Shaping a minibinder against a bacterial PIN-family toxin

A tryptophan on one of the target's helices was the landmark of this site, a broad aromatic ring lying near a glutamate and a stretch of leucine, methionine and phenylalanine side chains. The target was the putative PIN-family toxin component of a bacterial toxin-antitoxin system, and the binder was a helical miniprotein of 75 residues. All structures and binding outcomes here came from computational prediction, and none was measured in an experiment.

Target sequence: MRVMLDTNVLISMALFPNPQVLRIMEVVTWKYDLVISTYVIDEFREVVARKFPGYLSSVDRFLARLDYESAVMPLHIPENLYQIRDPNDYPILYAATHSNVDIFVTGDKDFADVRLTYPEILTPAEFLERYADGKSIVE

Starting binder sequence: MTFEEEVARLIIEVLEESDDDEEAARRAMALIVELRLDVRPRARQSGNPEEKKEYEEQYKFLREIFVEVYDYFRN

Predicted structure:
């Protein structure tokens, strides 16, 4: 099972971790296959450079150590495939629907109104409720 | 020095480096995440069952100490 994370989940994991994202990271990396699109990686770097410029080296160290498949996305994508309020989220949704992932994990409310049969779009809490078995993977 | 003692020492050093409790906690928790990223491939790639179990226990310990740091600094 292939799981994609949105940019804000990655920022939390790398820079502002909490028990929820630590648990997501454990579940995804031990039980499943983590996929991150080049759009999400680019946005992650852009947001950190703009909002948290002192943390850019932390981003590079985190990505170098994280075990994930990079989903290489095209520079030009078709317009009007999806109706979404924030145009910055359109490439992210395109990546989620074109990377052959089963689950897209996001806390962003803009994705709550997106109705897709595939992938499943879940909040962090919903993902843990459905796909974490309540015990630590290592015990 | 055990793995647990080494991790505790590193965390204390990070906590003592900053006058700002929030930044100190953030750096300590980010360090723990980095250590877990290093331990996981060793546990997964180990061909020796005793080494694999040891790395898995280290991975679990790192979650436990993460929660302790998080709870200590939580308002």
């Amino acid at each position: 099972m292939r799981v994609m994370l949105d940019t804000n989940v990655l920022i939390s994991m790398a820079l502002f971790p909490n028990p929820q994202v630590l648990r997501i990271m454990e579940v995804v990396t031990w039980k499943y296959d983590l996929v991150i699109s080049t759009y999400v990686i680019d946005e992650f770097r852009e947001v950190v450079a703009r909002k948290f410029p002192g943390y850019l080296s932390s981003v590079d160290r985190f990505l170098a150590r994280l075990d994930y498949e990079s989903a290489v996305m095209p520079l030009h994508i078709p317009e009007n495939l999806y109706q979404i309020r924030d145009p910055n989220d359109y490439p992210i949704l395109y990546a989620a629907t074109h990377s052959n992932v089963d689950i897209f994990v996001t806390g962003d409310k803009d994705f709550a109104d997106v109705r897709l049969t595939y992938p499943e779009i879940l909040t962090p809490a919903e993902f843990l409720e459905r796909y974490a078995d309540g015990k630590s993977i290592v015990e | 020095m055990t793995f647990e003692e080494e991790v505790a020492r590193l965390i204390i050093e990070v906590l003592e480096e900053s006058d700002d409790d929030e930044e100190a906690a953030r750096r300590a928790m980010a360090l723990i995440v980095e250590l877990r990223l290093d331990v996981r491939p060793r546990a997964r790639q180990s061909g020796n069952p005793e080494e694999k179990k040891e790395y898995e226990e280290q991975y679990k310990f790192l979650r436990e100490i993460f929660v302790e740091v998080y709870d200590y600094f939580r308002n």

The binder met the target with its second and third helices. On the second, Leu37 sat among the target's Met25, Phe62, Arg65 and Leu66, while Glu34 and Asp38 paired with the target's Arg61 and Arg65. On the third, Tyr59 lay against the landmark, target Trp30. The binder's Arg36 and Arg63 both formed salt bridges to target Glu26. Each step made mutations in the binder and compared the result with the baseline, meaning the best design up to that point.

The first step evaluated Ala30Ile + Leu37Pro, which greatly hurt predicted binding. Ile30 reached the target's Leu15, Pro17 and Tyr55, where alanine had made only glancing contact. Pro37, however, gave up leucine's seat among the target's Met25, Phe62, Arg65 and Leu66 and merely grazed Arg65. Proline also lacks the backbone NH that a helix needs for hydrogen bonding, which made it the likelier culprit.

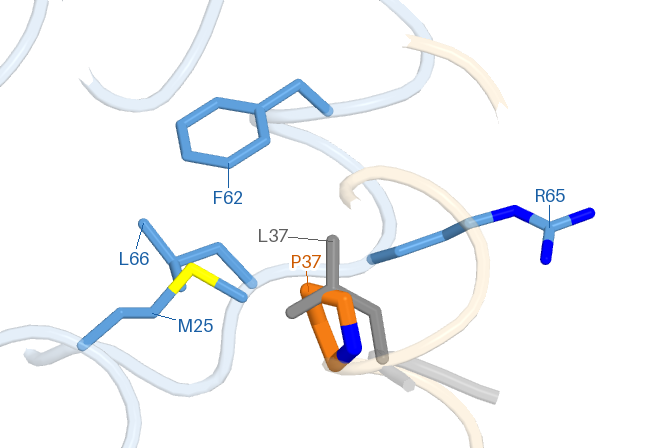
Leu37Pro beside target Met25, Phe62, Arg65 and Leu66, with the old side chain gray, the new one orange and target residues blue. Each close-up shows one of several predicted models, with close polar atoms joined by dashes; some don't hold up in repeat predictions, and the text doesn't count them.

The Arg36Gly + Arg44Ser change seemed to do severe harm to modelled binding. Arg36 had rested against target Leu22 and paired with Glu26, whereas Arg44 had only brushed target Thr29. The variant could not be placed reliably, so its contacts were unknown. Glycine plausibly cost both the salt bridge and some helix stability.

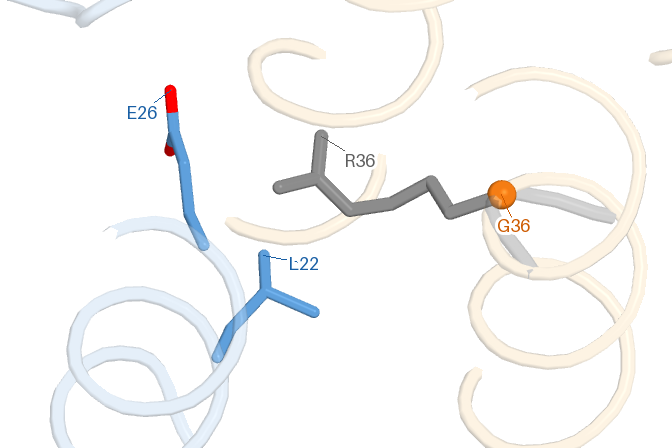
Arg36Gly near target Leu22 and Glu26, with the variant laid onto the earlier design's pose.

The Glu23Lys + Tyr59Gln variant was predicted to bind far less tightly than the baseline. Lys23 lost glutamate's hydrogen bond to target Tyr55. Tyr59 had lain against the target's Glu26, Trp30 and Val138 and hydrogen-bonded to Trp30, but Gln59 scarcely reached Thr29 and Trp30. The whole binder shifted, perhaps because anchors had loosened at both ends of the interface.

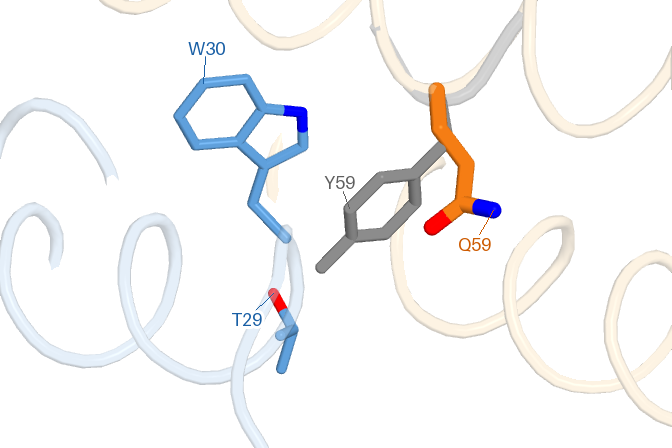
Tyr59Gln near target Thr29 and Trp30, with the old binder laid onto the new pose.

With Ala30Ile + Arg40Ile, the computed affinity rose. Ile30 again filled space beside the target's Leu15 and Tyr55, and nearby binder Val33 gained contact with target Leu22 and Phe62. Ile40 stayed against target Thr29 and Trp30, though without arginine's hydrogen bond to the Thr29 backbone or its salt bridge to Asp67. Burying nonpolar surface apparently outweighed those losses. This pair became the baseline, and Ile30's presence in it strengthened the case against the earlier proline.

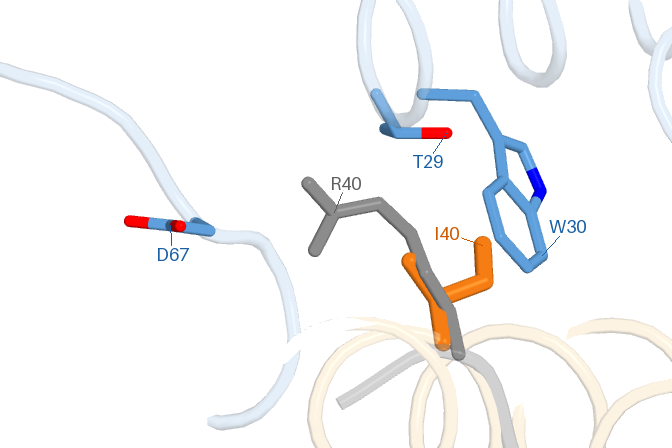
Arg40Ile beside target Thr29, Trp30 and Asp67.

Next came Gln58Arg + Phe66His, which helped predicted binding. Position 58 had no lasting contact with the target before or after. Phe66 had touched the target's Pro17, Asn18 and Leu22, and the smaller, more polar His66 kept only Leu22. Binder Tyr59 regained its hydrogen bond to target Trp30, but the contacts did not clearly explain the gain. Both mutations were carried into the new baseline.

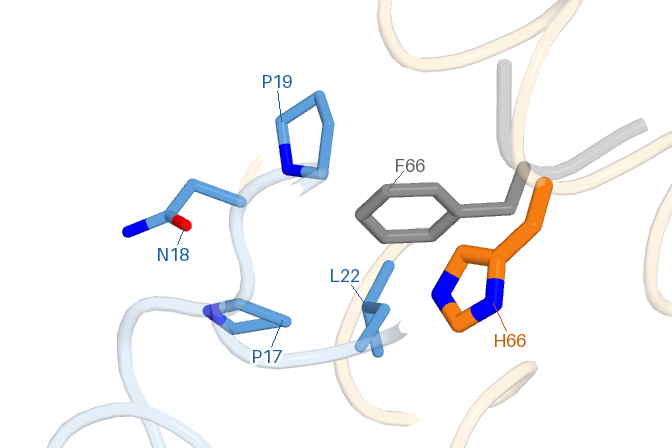
Phe66His beside target Pro17, Asn18, Pro19 and Leu22.

The Ile30Ala + Ile40Arg change, which restored the original residues, appeared to hurt modelled binding badly. Ala30 withdrew from the target's Leu15 and Tyr55, while Arg40 recovered its polar links to target Thr29 and Asp67. Other hydrogen bonds returned too, yet evidently did not compensate. This supported the isoleucines as a pair without showing which mattered more, and both stayed.

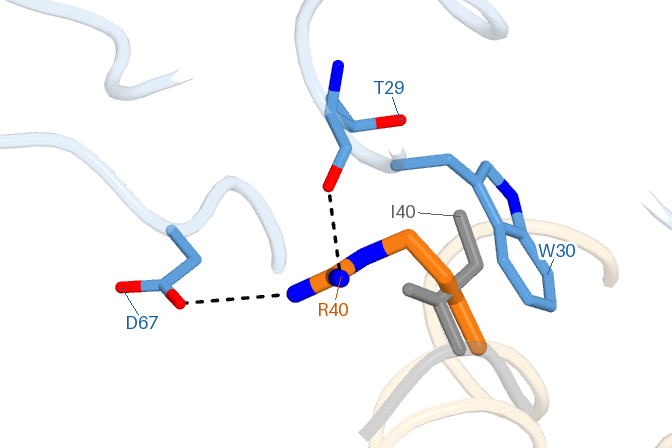
Ile40Arg beside target Thr29, Trp30 and Asp67.

The Arg26Gln + Tyr70Trp variant was expected to bind about as tightly as the baseline. Gln26 kept arginine's contact with the target's Phe16 and Tyr55 and added hydrogen bonds to Tyr55 and the Leu15 backbone. Trp70 covered target Asn18 and Pro19 just as tyrosine had. Both positions seemed to allow some latitude, and the baseline was kept.

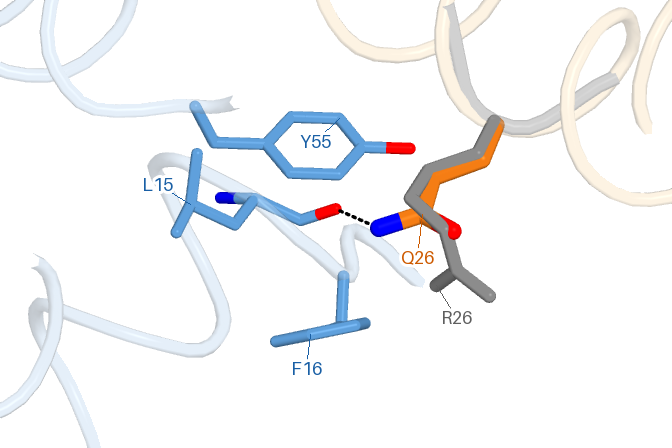
Arg26Gln beside target Leu15, Phe16 and Tyr55.

With Arg36Tyr + Tyr70Phe, predicted affinity fell steeply. Phe70 preserved the contacts with target Asn18 and Pro19. Tyr36 settled against the target's Leu22 and Met25 but could not replace the salt bridge to Glu26, and binder Tyr59 and Arg63 each lost a hydrogen bond. Position 36 was therefore the stronger suspect, with charge apparently worth more there than added packing.

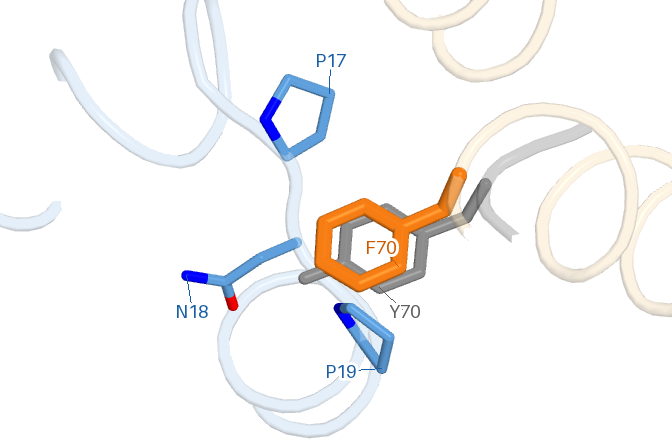
Tyr70Phe beside target Pro17, Asn18 and Pro19.

The following step tested Arg26Phe + Glu34Tyr, which sharply weakened computed binding. Arg26 had lain along the target's Phe16 and Tyr55, and Glu34 had nestled against target Arg61 and Arg65, forming a salt bridge with the former. No trustworthy arrangement emerged for the variant. Rigid rings may have fitted poorly where flexible polar chains had been, but neither could be blamed alone.

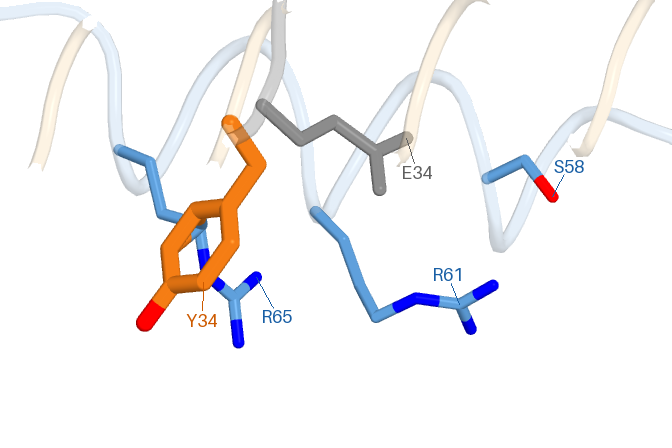
Glu34Tyr near target Ser58, Arg61 and Arg65.

The Glu34Asn + Ile40Val change seemed to make little difference to predicted binding. Asn34 stayed against target Arg65 but lost the salt bridge to Arg61, suggesting that this charge pair was dispensable. Val40, branched and nonpolar like isoleucine, kept contact with target Trp30 and also touched Thr29. The baseline stood.

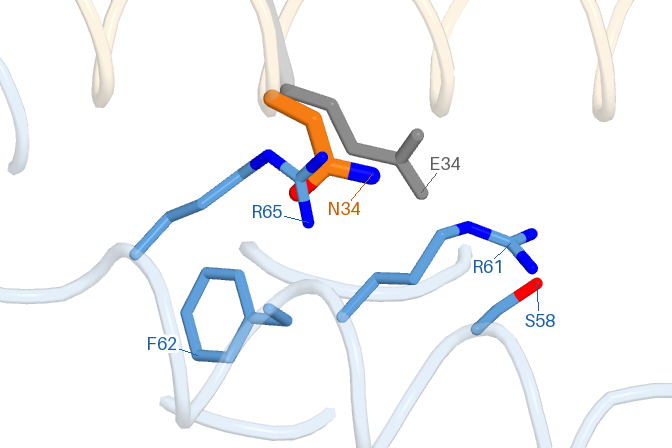
Glu34Asn near target Ser58, Arg61, Phe62 and Arg65.

The Glu34Asp + Arg44Tyr variant bound much less tightly in the model. In the baseline, Arg44 had come to lie against target Trp30 and hydrogen-bond to the backbone of Thr29 and Trp30. Tyrosine could hardly copy arginine's spread of hydrogen-bond donors, whereas Asp34 only shortened an acid facing target Arg61. That pointed toward position 44, although the variant's placement was too uncertain to check.

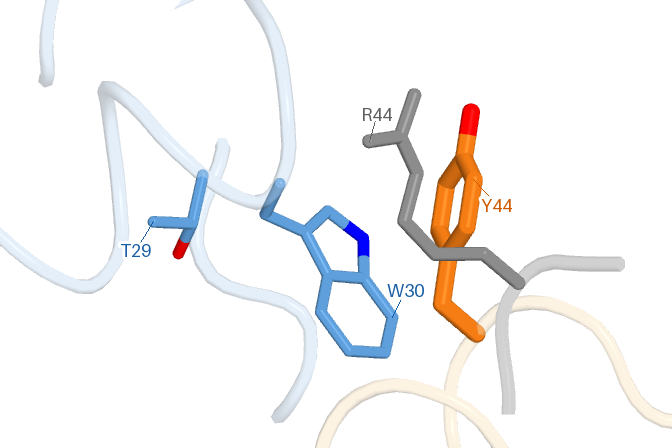
Arg44Tyr near target Thr29 and Trp30.

With Ile30Trp + Arg36Trp, expected affinity dropped heavily. Binder Ile30 had fitted against the target's Leu15 and Tyr55, and Arg36 had paired with target Glu26. Again there was no dependable model of the complex. Tryptophan may have overfilled the space at binder position 30, and at 36 it removed the positive charge.

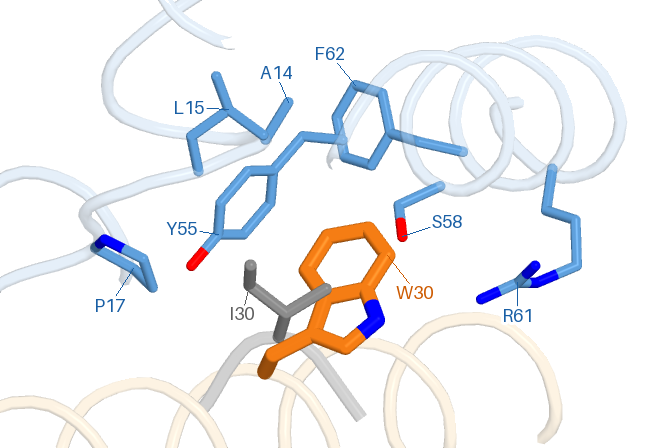
Ile30Trp near target Leu15, Pro17, Tyr55 and Phe62.

Evaluation then turned to Arg63Ser + Tyr70His, which hurt predicted binding. Arg63 had tied target Glu26, through a salt bridge, to the target's tail, through hydrogen bonds with Ser136 and the Val138 backbone. Ser63 was too short to do more than graze Glu26. His70 kept target Pro19 but lost Asn18, so either mutation could have contributed.

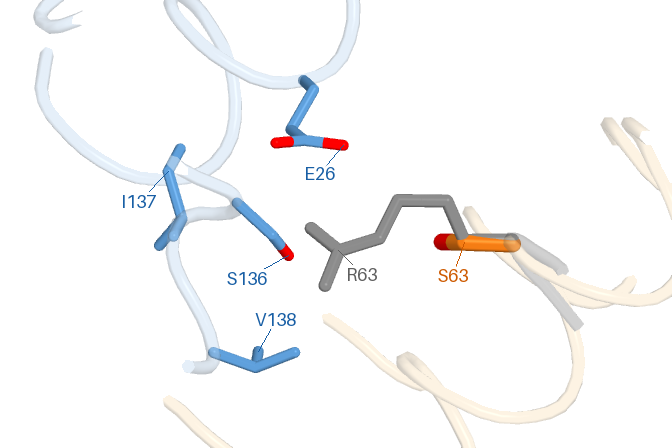
Arg63Ser near target Glu26, Ser136 and Val138.

The Arg44Ile + Tyr70Leu change appeared very damaging to computed binding. Ile44 still touched target Trp30, but its hydrocarbon side chain could not hydrogen-bond to the backbone there. Leu70 retained target Pro19 and lost Asn18, and binder Arg36 lost its salt bridge to target Glu26. An arginine-to-isoleucine swap had been part of a gain at position 40, but here it probably removed more valuable bonds.

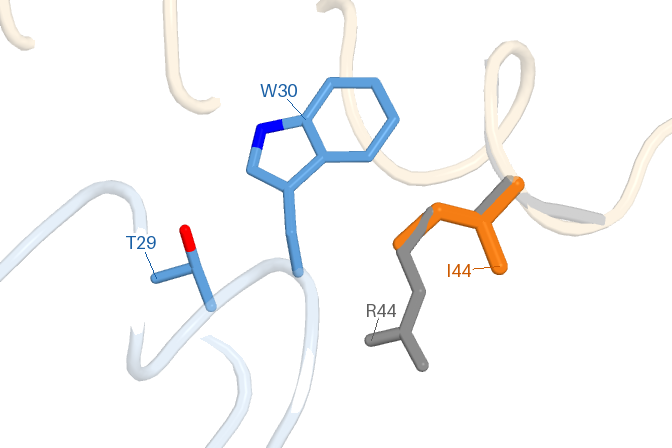
Arg44Ile beside target Thr29 and Trp30.

The Glu34Asp + Lys60Glu variant was predicted to bind less tightly than the baseline. Asp34 kept the salt bridge to target Arg61 and the contact with Arg65. Lys60 had lain along the target's Val138 and Glu139 and hydrogen-bonded to the Glu139 backbone, whereas Glu60 kept Val138, lost Glu139 and bonded to Ser136. Binder Arg63 also let go of the target's Val138 backbone. A negative charge beside this acidic chain end was the likelier problem.

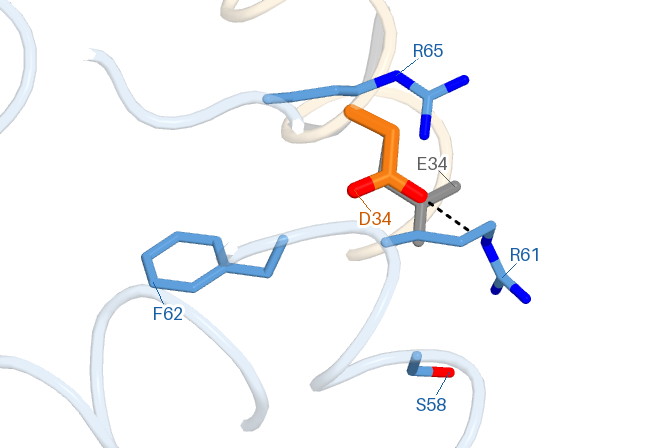
Glu34Asp near target Ser58, Arg61, Phe62 and Arg65.

With Ile40Phe + Arg63Asn, modelled affinity fell a long way. Phe40 touched the target's Thr29 and Trp30, but the binder's Ala43 and Arg44 lost some of their hold on Trp30, perhaps crowded by the ring. Asn63 merely rested against target Val138. Since binder Arg36 also lost its salt bridge, neither position now paired with target Glu26.

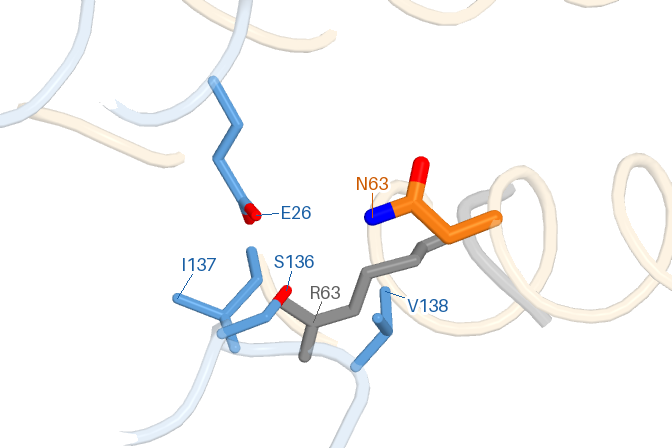
Arg63Asn near target Glu26, Ser136 and Val138.

A test of Tyr59Phe + Arg63Gln showed a large loss of predicted binding. Phe59 kept the contacts with the target's Glu26, Trp30 and Val138 but, lacking a hydroxyl, lost the hydrogen bonds to Glu26 and Trp30. Gln63 offered target Glu26 only a neutral hydrogen bond and released the tail, and binder Arg36 again lost its salt bridge. These modest changes in shape seemed to unravel a connected polar network.

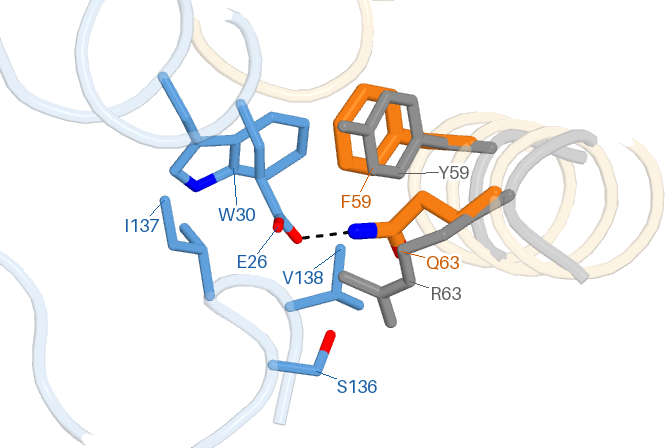
Tyr59Phe + Arg63Gln near target Glu26, Trp30, Ser136 and Val138.

The best design overall was thus the baseline set in the fifth step, carrying Ala30Ile + Arg40Ile + Gln58Arg + Phe66His. It was predicted to bind far better than the starting binder, with a confidently modelled interface.

Final binder sequence: MTFEEEVARLIIEVLEESDDDEEAARRAMILIVELRLDVIPRARQSGNPEEKKEYEERYKFLREIHVEVYDYFRN

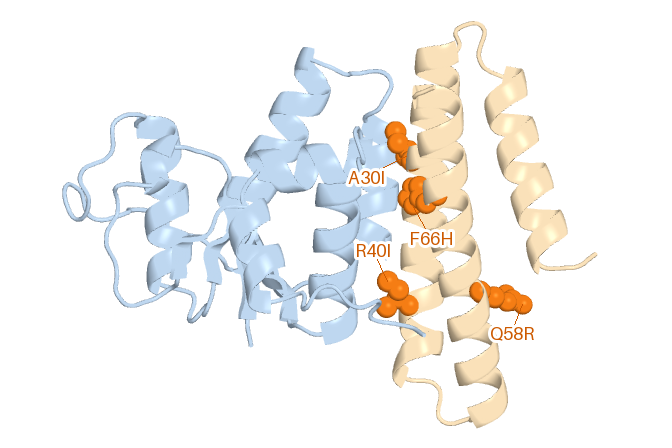
The final complex, with the target pale blue, the binder pale orange and side chains that differ from the start as orange spheres.

Because mutations always came in pairs, lessons about single positions remained inferences. The predictions favored nonpolar side chains of moderate size along the binder's second helix: Ile30 against target Leu15 and Tyr55, Val33 and Leu37 against target Met25 and Phe62, and isoleucine or valine at 40 against target Trp30. They also favored a polar network, with binder Arg36 and Arg63 paired to target Glu26, Tyr59 bonded to target Glu26 and Trp30, Arg44 holding the target backbone at Thr29 and Trp30, and Lys60 beside the target's tail.

There was more freedom at binder positions 26, 34 and 70, where glutamine, asparagine and tryptophan respectively appeared in variants that matched the baseline. His66 and Arg58 were favored together, for unclear reasons. The predictions argued against proline or glycine within the second helix, bulky rings at 26, 30, 34, 36, 40 or 44, an acid at 60, and replacing Arg36, Arg44, Tyr59 or Arg63.